Engineer: The target is phosphoglycerate mutase from Bacillales, possibly a single domain of it: MLLLILRHGQTEADILNVHEGRADYEMTETGHKQAKKMAQYISSKFNPNVVISSTMTRTKQTTEHIVKSLSTQVVYDQRLVEWNNGVLAGLKREEALKRYPMPPNGRPLTEAIEEGESELAFRHRVEEAIYEILEQYKDSDQILIVSHGGTISHLLNILLGYSITGGMIFPTADLGLHCIEIKEDKKIVRFLNYSLERFQ

The starting nanobody, numbered sequentially along its chain, is: EVQLVESGGGLVKPGGSLRLSCAASGFTIGDYVMAWFRQAPGKEREFVSAIFTNGGTYYADSVKGRFTISRDNAKNSLYLQMNSLRAEDTAVYYCAAMEDYDYGLKASYWGQGTLVTVSS

In silico complex, binder last:
């Protein structure tokens, strides 16, 4: 089985310089153009049997480009939404820093920012999602997941056997693509964070 | 390995000035949100100032107009110019490097701190 994991494209939150998370911003024109290009790449190199997307607008918009290029079914899973950043959602970064400064020793894994979720709760729902997806679609040749930076980092930690306390972070670019091959008793990292963006 | 080393702390009279420095090694400060925090005895660590990767600067209300944050990417160093110092500015000052995620900031590295004492 090939497991493909894709981050959504650029959103208006990047332009406005606000914290995104659960704030439901749309993709920019640039985000849409790049999503079309990635959709063409995926359809030329892969053949996903199912596309499983987060329920947020930016991932739905990305998924719409993908399914135009693929003859496949879409399933939406709310457990794949981004980390619930509570009171930070939609806030300008400078205002967030003043009003909700970082704790001196970091936030414990069990504690949430106001109106948010803890890192432990976040990882738990991502674990439930990926374990159930892999069981439900165990006979599928290829699965494509469309999600968010924080969720994808936890997905990769879970799939690769890293603990929540291991401190491993897997960054994903806008429309960055990961590919993990899952065999009976092993996982093979084919590539991580592949992007069609131009070099700087 | 990764280090942040603060310097420039000391004893100064009220109304005086100090310039704090933070030398970074093992990473490029230009890729991080760089910040100063401080901790007075018996108090929680509090935000002082930050400089974002795009060069944007931000200040706690208590220091705005008196403190200036800056960085030198060529020297991989962060600075805090502190003017019109007051007794309440007495604290250990810490340099921090923070990753800027869409959902929030996360401190990755902290310095050991440098003591600033403002006293008559």
């Amino acid at each position: 089985m090939l497991l493909l994991i894709l981050r959504h494209g650029q959103t208006e939150a990047d332009i406005l310089n606000v914290h995104e998370g659960r704030a439901d911003y749309e993709m920019t024109e640039t985000g849409h153009k790049q999503a079309k290009k990635m959709a063409q790449y995926i359809s030329s190199k892969f053949n996903p049997n199912v596309v499983i997307s987060s329920t947020m607008t930016r991932t739905k918009q990305t998924t719409e480009h993908i399914v135009k290029s693929l003859s496949t079914q879409v399933v939406y899973d709310q457990r794949l939404v981004e980390w619930n950043n509570g009171v930070l959602a939609g806030l300008k970064r400078e205002e967030a820093l003043k009003r909700y400064p970082m704790p001196p020793n970091g936030r414990p894994l069990t504690e949430a920012i106001e109106e948010g979720e803890s890192e432990l709760a976040f990882r738990h729902r991502v674990e439930e999602a990926i374990y159930e997806i892999l069981e439900q679609y165990k006979d599928s040749d290829q699965i494509l997941i469309v999600s968010h930076g924080g969720t994808i980092s936890h997905l990769l930690n879970i799939l690769l056997g890293y603990s929540i306390t291991g401190g491993m972070i897997f960054p994903t670019a806008d429309l960055g693509l990961h590919c993990i091959e899952i065999k009976e008793d092993k996982k093979i990292v084919r590539f991580l964070n592949y992007s069609l963006e131009r070099f700087q | 390995e990764v280090q942040l080393v603060e310097s420039g702390g000391g004893l100064v009279k009220p109304g005086g000035s100090l310039r704090l420095s933070c030398a970074a090694s093992g990473f490029t400060i230009g890729d991080y949100v760089m910040a100063w925090f401080r901790q007075a005895p018996g108090k929680e660590r509090e935000f002082v100032s930050a400089i974002f990767t795009n060069g944007g600067t931000y200040y706690a209300d208590s220091v705005k107009g008196r403190f200036t944050i800056s960085r030198d990417n060529a020297k991989n160093s962060l600075y805090l110019q502190m003017n019109s110092l007051r007794a309440e500015d007495t604290a250990v000052y810490y340099c921090a490097a923070m990753e800027d995620y869409d959902y929030g900031l996360k401190a990755s590295y902290w310095g050991q701190g440098t003591l600033v004492t403002v006293s008559s």

Analyst: All structures and binding effects described here come from computational prediction, not laboratory measurement.

Engineer: What happens with p.Asp102Thr and p.Gly104Leu together, in the binder's CDR3?

Analyst: Predicted affinity decreases, so the starting design remains the template, the design we build on. Its Asp102 forms a salt bridge with target Arg7 and backbone hydrogen bonds with His19 and Glu20, while its Gly104 grazes target His19 and Leu88. The mutant cannot be placed reliably. Losing the charge pair may matter, but the two mutations are not separated.

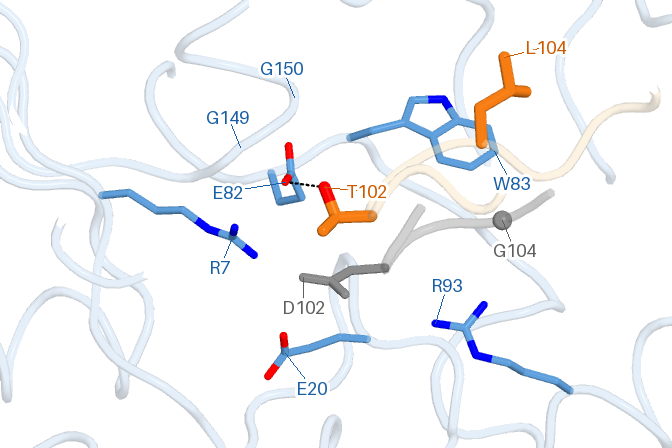
Mutations p.Asp102Thr and p.Gly104Leu, with old side chains gray, new ones orange, and target residues including Arg7 and Glu20 blue. These views use one predicted model apiece and draw its polar contacts as dashes; the discussion ignores those that don't recur across predictions.

Engineer: What about p.Tyr101Phe, in the same loop?

Analyst: It underperforms in silico. Tyr101 only brushes target His19, Arg93 and Ile169, yet removing its hydroxyl leaves no dependable pose. Those light contacts do not explain the loss.

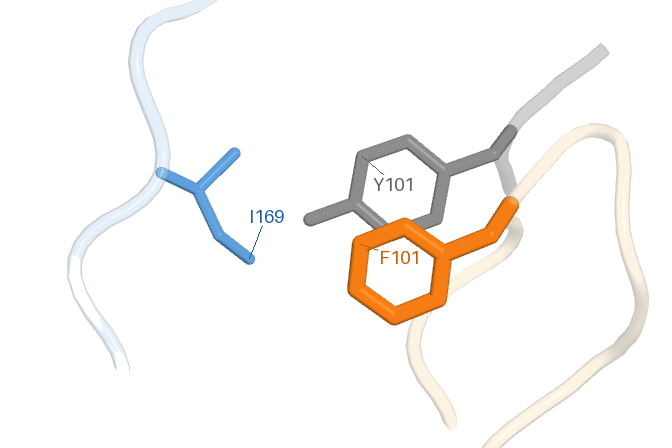
Mutation p.Tyr101Phe with target Ile169.

Engineer: And p.Ala107Phe, further along CDR3?

Analyst: This mutant is predicted to bind more weakly. Ala107 lightly touches target Met102. A phenyl ring may need more room than the site offers, though the mutant's placement is too uncertain to tell.

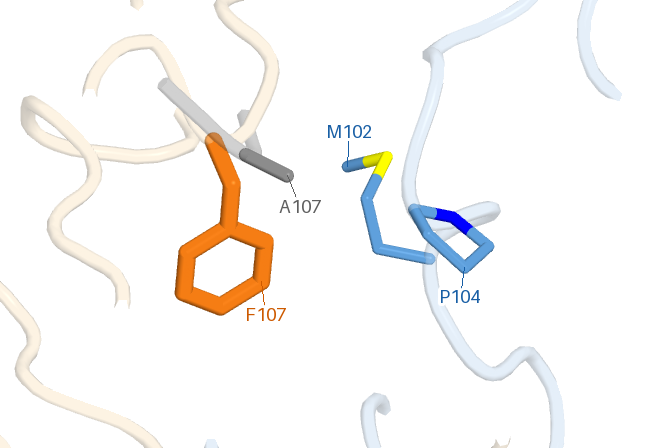
Mutation p.Ala107Phe with target Met102 and Pro104.

Engineer: How does the neighbouring p.Lys106Leu fare?

Analyst: Predicted affinity increases, and this becomes the template. Lysine and leucine both merely skim target Met102, so the contacts leave it unclear why trading a positive charge for a hydrophobic group is favored.

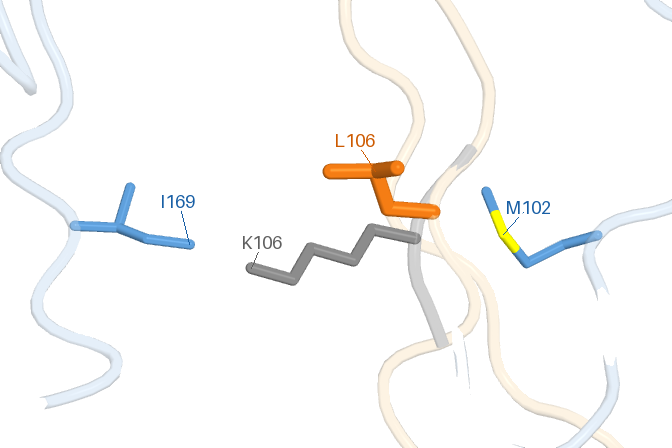
Mutation p.Lys106Leu with target Met102 and Ile169.

Engineer: What do p.Ala50Pro and p.Tyr59Trp do in CDR2?

Analyst: Together they are predicted to be very harmful and are dropped. Ala50 makes only glancing contact with target Leu97, as Tyr59 does with target Lys98, and the mutant has no convincing binding position. Proline might distort the backbone, or tryptophan might be too bulky.

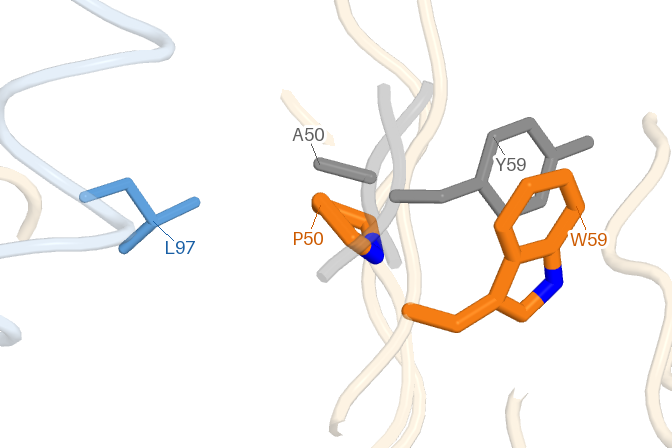
Mutations p.Ala50Pro and p.Tyr59Trp with target Leu97.

Engineer: Back in CDR3, what about p.Tyr103Leu?

Analyst: Predicted affinity decreases sharply. Tyr103 rests against target Glu82, Trp83 and Asn85, and its backbone hydrogen-bonds to Asn85. With leucine, no reliable arrangement emerges. Hydrophobicity alone seems insufficient in this partly polar site, which may need tyrosine's flat ring, its hydroxyl or both.

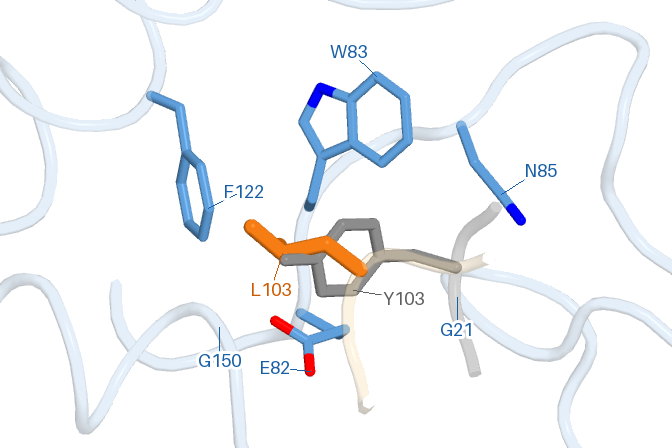
Mutation p.Tyr103Leu with target residues including Glu82, Trp83 and Asn85.

Engineer: How do p.Asp102His and p.Gly104Ile compare with the template?

Analyst: The pair underperforms badly in silico. In the template, Asp102 pairs with target Arg7, and the Gly104 backbone hydrogen-bonds to target His19. The mutant's pose is unresolved. Histidine removes the negative charge and isoleucine restricts the backbone, so either could disturb this stretch of CDR3.

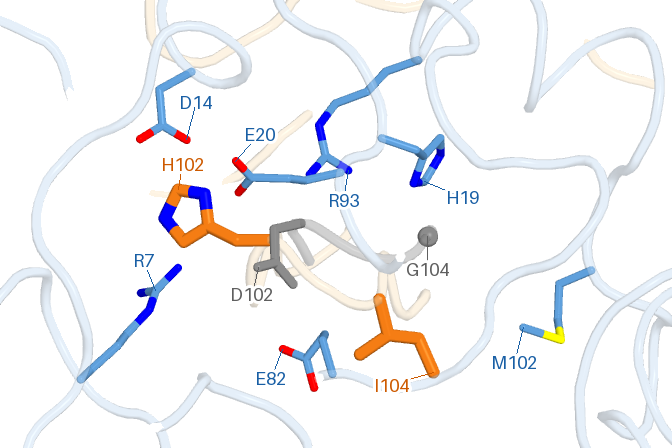
Mutations p.Asp102His and p.Gly104Ile with target residues including Arg7, His19 and Glu20.

Engineer: And p.Leu105Ser with p.Ala107Val, also in CDR3?

Analyst: That mutant is predicted to bind far more weakly and has no trustworthy pose. In the template, Leu105 lies against target His19 and Leu97, and Ala107 now sits against target Met102. Small, polar serine probably gives up hydrophobic packing, but crowding by valine could also contribute.

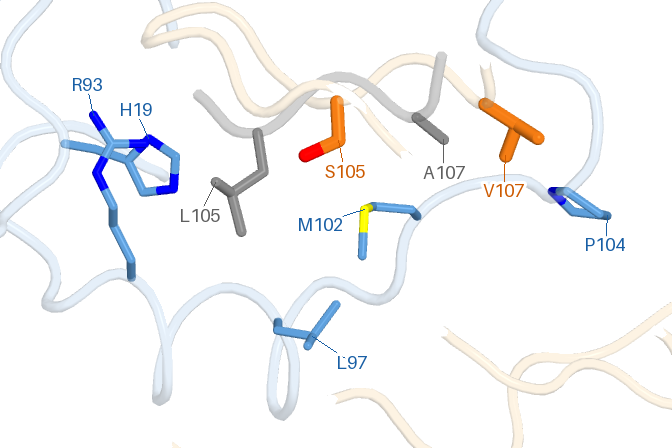
Mutations p.Leu105Ser and p.Ala107Val with target residues including His19, Leu97 and Met102.

Engineer: What does p.Met98Phe do, near the start of CDR3?

Analyst: It outperforms the template in silico and is carried forward. Like methionine, phenylalanine contacts target Leu97. Binder framework residue Phe37 now reaches that leucine too, although binder Trp110 loses a hydrogen bond to the backbone of target Pro104. The rigid ring may organize the hydrophobic packing better than a flexible chain.

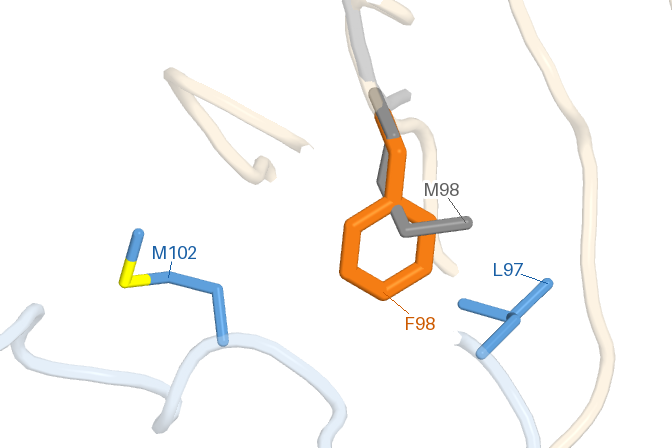
Mutation p.Met98Phe with target Leu97 and Met102.

Engineer: What about p.Tyr103Arg, in the middle of that loop?

Analyst: It is predicted to be very harmful. Tyr103 fits against target Glu82, Trp83 and Gly150 and keeps its backbone bond to Asn85. Arginine could in principle pair with that glutamate, but no credible complex results. As with leucine, the likely problem is losing tyrosine's particular fit.

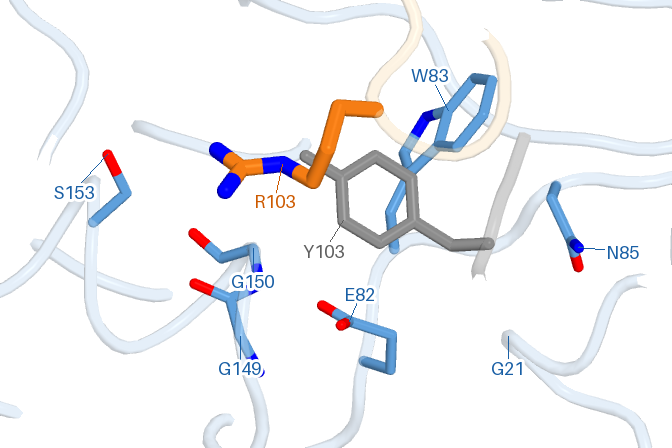
Mutation p.Tyr103Arg, laid onto the earlier design's pose, with target residues including Glu82, Trp83 and Gly150.

Engineer: And next door, p.Asp102Asn?

Analyst: Predicted affinity decreases greatly. The salt bridge to target Arg7 fades to a faint contact, and the backbone-to-backbone hydrogen bond with target Glu20 disappears. Asparagine is similar in size but neutral, which suggests the charge is worth keeping despite the target's nearby acidic Glu20 and Glu82.

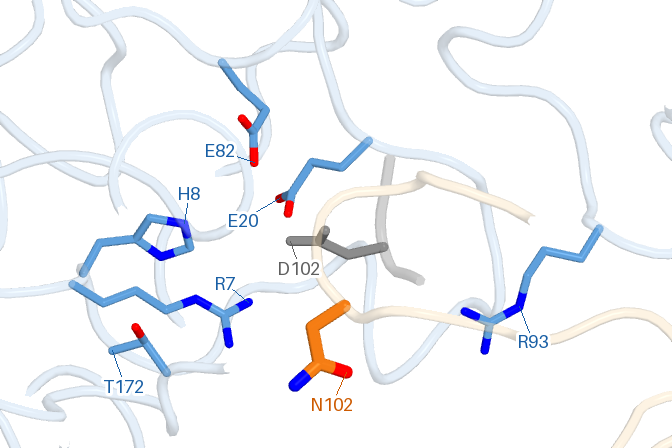
Mutation p.Asp102Asn with target residues including Arg7, Glu20 and Glu82.

Engineer: How does p.Ser108Leu fare, toward the end of CDR3?

Analyst: The mutant is predicted to bind more weakly. Ser108 nestles against target Met102, whereas leucine finds no consistent partner. The binder also loses packing from Phe37 to target Leu97 and from Phe52 to target Glu94, so the larger side chain may shift the wider interface.

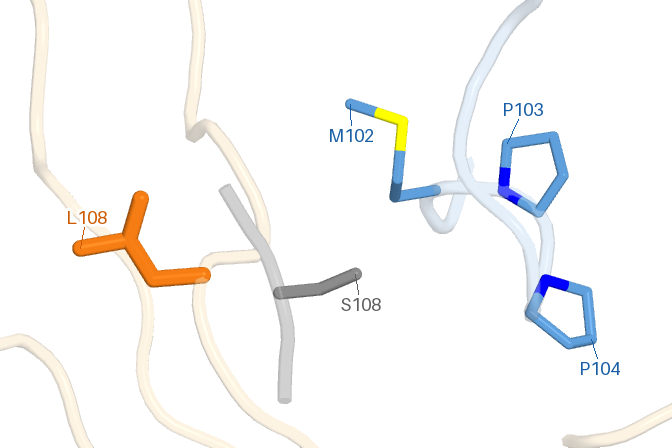
Mutation p.Ser108Leu with target Met102, Pro103 and Pro104.

Engineer: What happens with p.Phe52Ile in CDR2 plus p.Phe98Arg in CDR3?

Analyst: They underperform by a wide margin in silico. Phe52 covers target Arg93, Glu94 and Leu97, and Phe98 shares that leucine. The mutant cannot be positioned with confidence. Losing a broad ring or putting a charge into a hydrophobic patch could each be responsible.

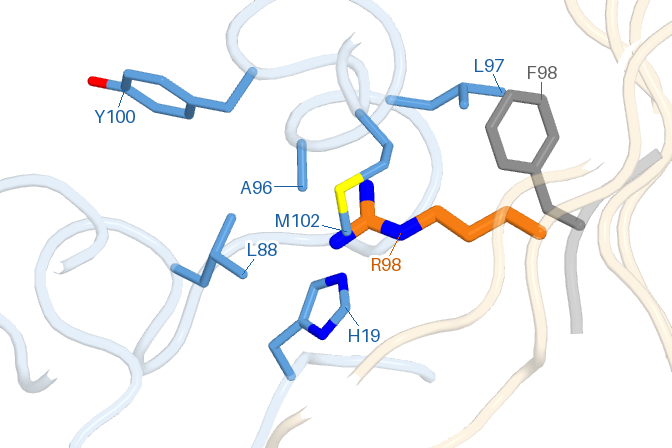
Mutation p.Phe98Arg with target residues including Leu97 and Met102.

Engineer: And p.Gly56Asp in CDR2 plus p.Leu105Phe in CDR3?

Analyst: This mutant is predicted to bind more tightly and becomes the template. Where Leu105 meets only target Leu97 in the preceding template, Phe105 spans His19, Ala96 and Leu97. Binder Ser108 also gains a hydrogen bond to the backbone of target Met102. Position 56 has no stable target contact before or after. Broader aromatic packing is a plausible explanation, but neither mutation is tested alone.

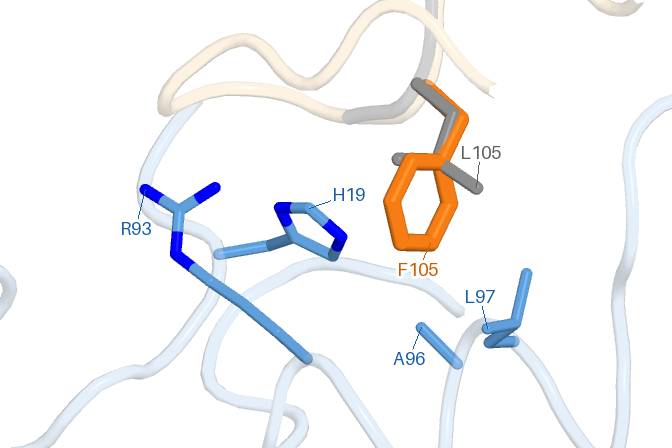
Mutation p.Leu105Phe with target His19, Arg93, Ala96 and Leu97.

Engineer: What about p.Phe98Tyr with p.Phe105Trp, both in CDR3?

Analyst: Predicted affinity is essentially unchanged, so the template stays. Tyr98 keeps target Leu97 and Met102 and adds a hydrogen bond to the latter's backbone, but loses Pro101. Trp105 keeps target His19 and Leu97 while exchanging Ala96 for Met102. Binder Ser108 loses its bond to that methionine's backbone, so gains and losses may cancel.

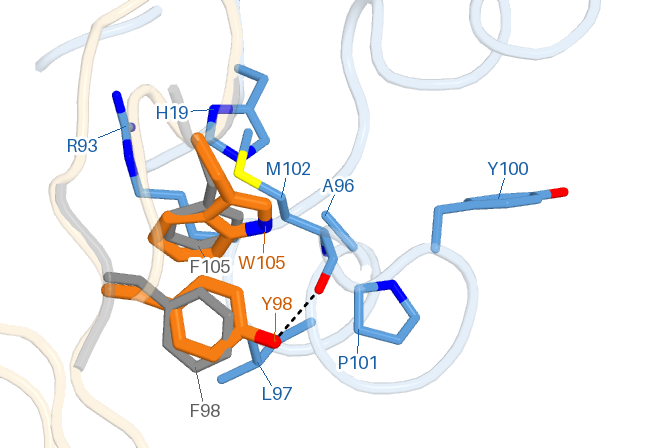
Mutations p.Phe98Tyr and p.Phe105Trp with target residues including His19, Leu97, Pro101 and Met102.

Engineer: Which design is best overall?

Analyst: The one carrying p.Gly56Asp, p.Met98Phe, p.Leu105Phe and p.Lys106Leu. It far outperforms the starting design in silico, with moderate confidence in its predicted interface. Its sequence is: EVQLVESGGGLVKPGGSLRLSCAASGFTIGDYVMAWFRQAPGKEREFVSAIFTNGDTYYADSVKGRFTISRDNAKNSLYLQMNSLRAEDTAVYYCAAFEDYDYGFLASYWGQGTLVTVSS

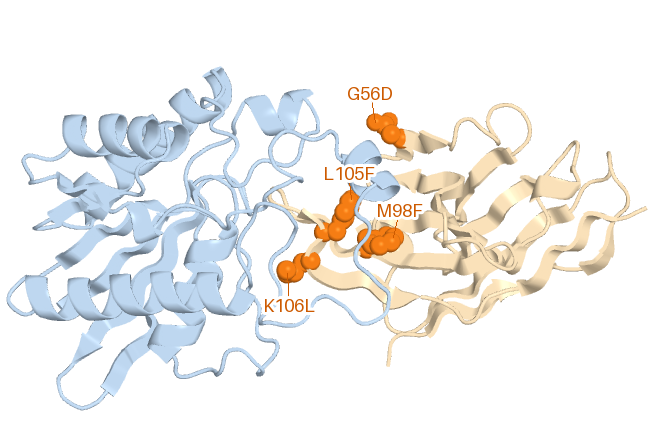
The whole final complex, with the target pale blue, the binder pale orange, and side chains that differ from the start as orange spheres.

Engineer: So what does this target want from a binder?

Analyst: The predictions favor two anchors in CDR3: a negatively charged Asp102 facing target Arg7, and Tyr103 against target Glu82, Trp83 and Gly150. They also favor aromatic side chains around target Leu97, supplied by binder Phe47, Phe52, Phe98 and Phe105. Tyrosine at 98 together with tryptophan at 105 does about as well. Leucine is preferred to lysine at binder position 106, where it meets target Ile169 in the final model, and small, polar Ser108 suits the target backbone at Met102 and Pro103.

The predictions argue against neutralizing binder Asp102, replacing Tyr103 with leucine or arginine, removing the Tyr101 hydroxyl, or putting bulky side chains at 107 or 108. More tentatively, since the evidence comes from paired mutations, they favor keeping Gly104, Ala50 and Tyr59, and avoiding a charge at 98 or a small polar residue at 105.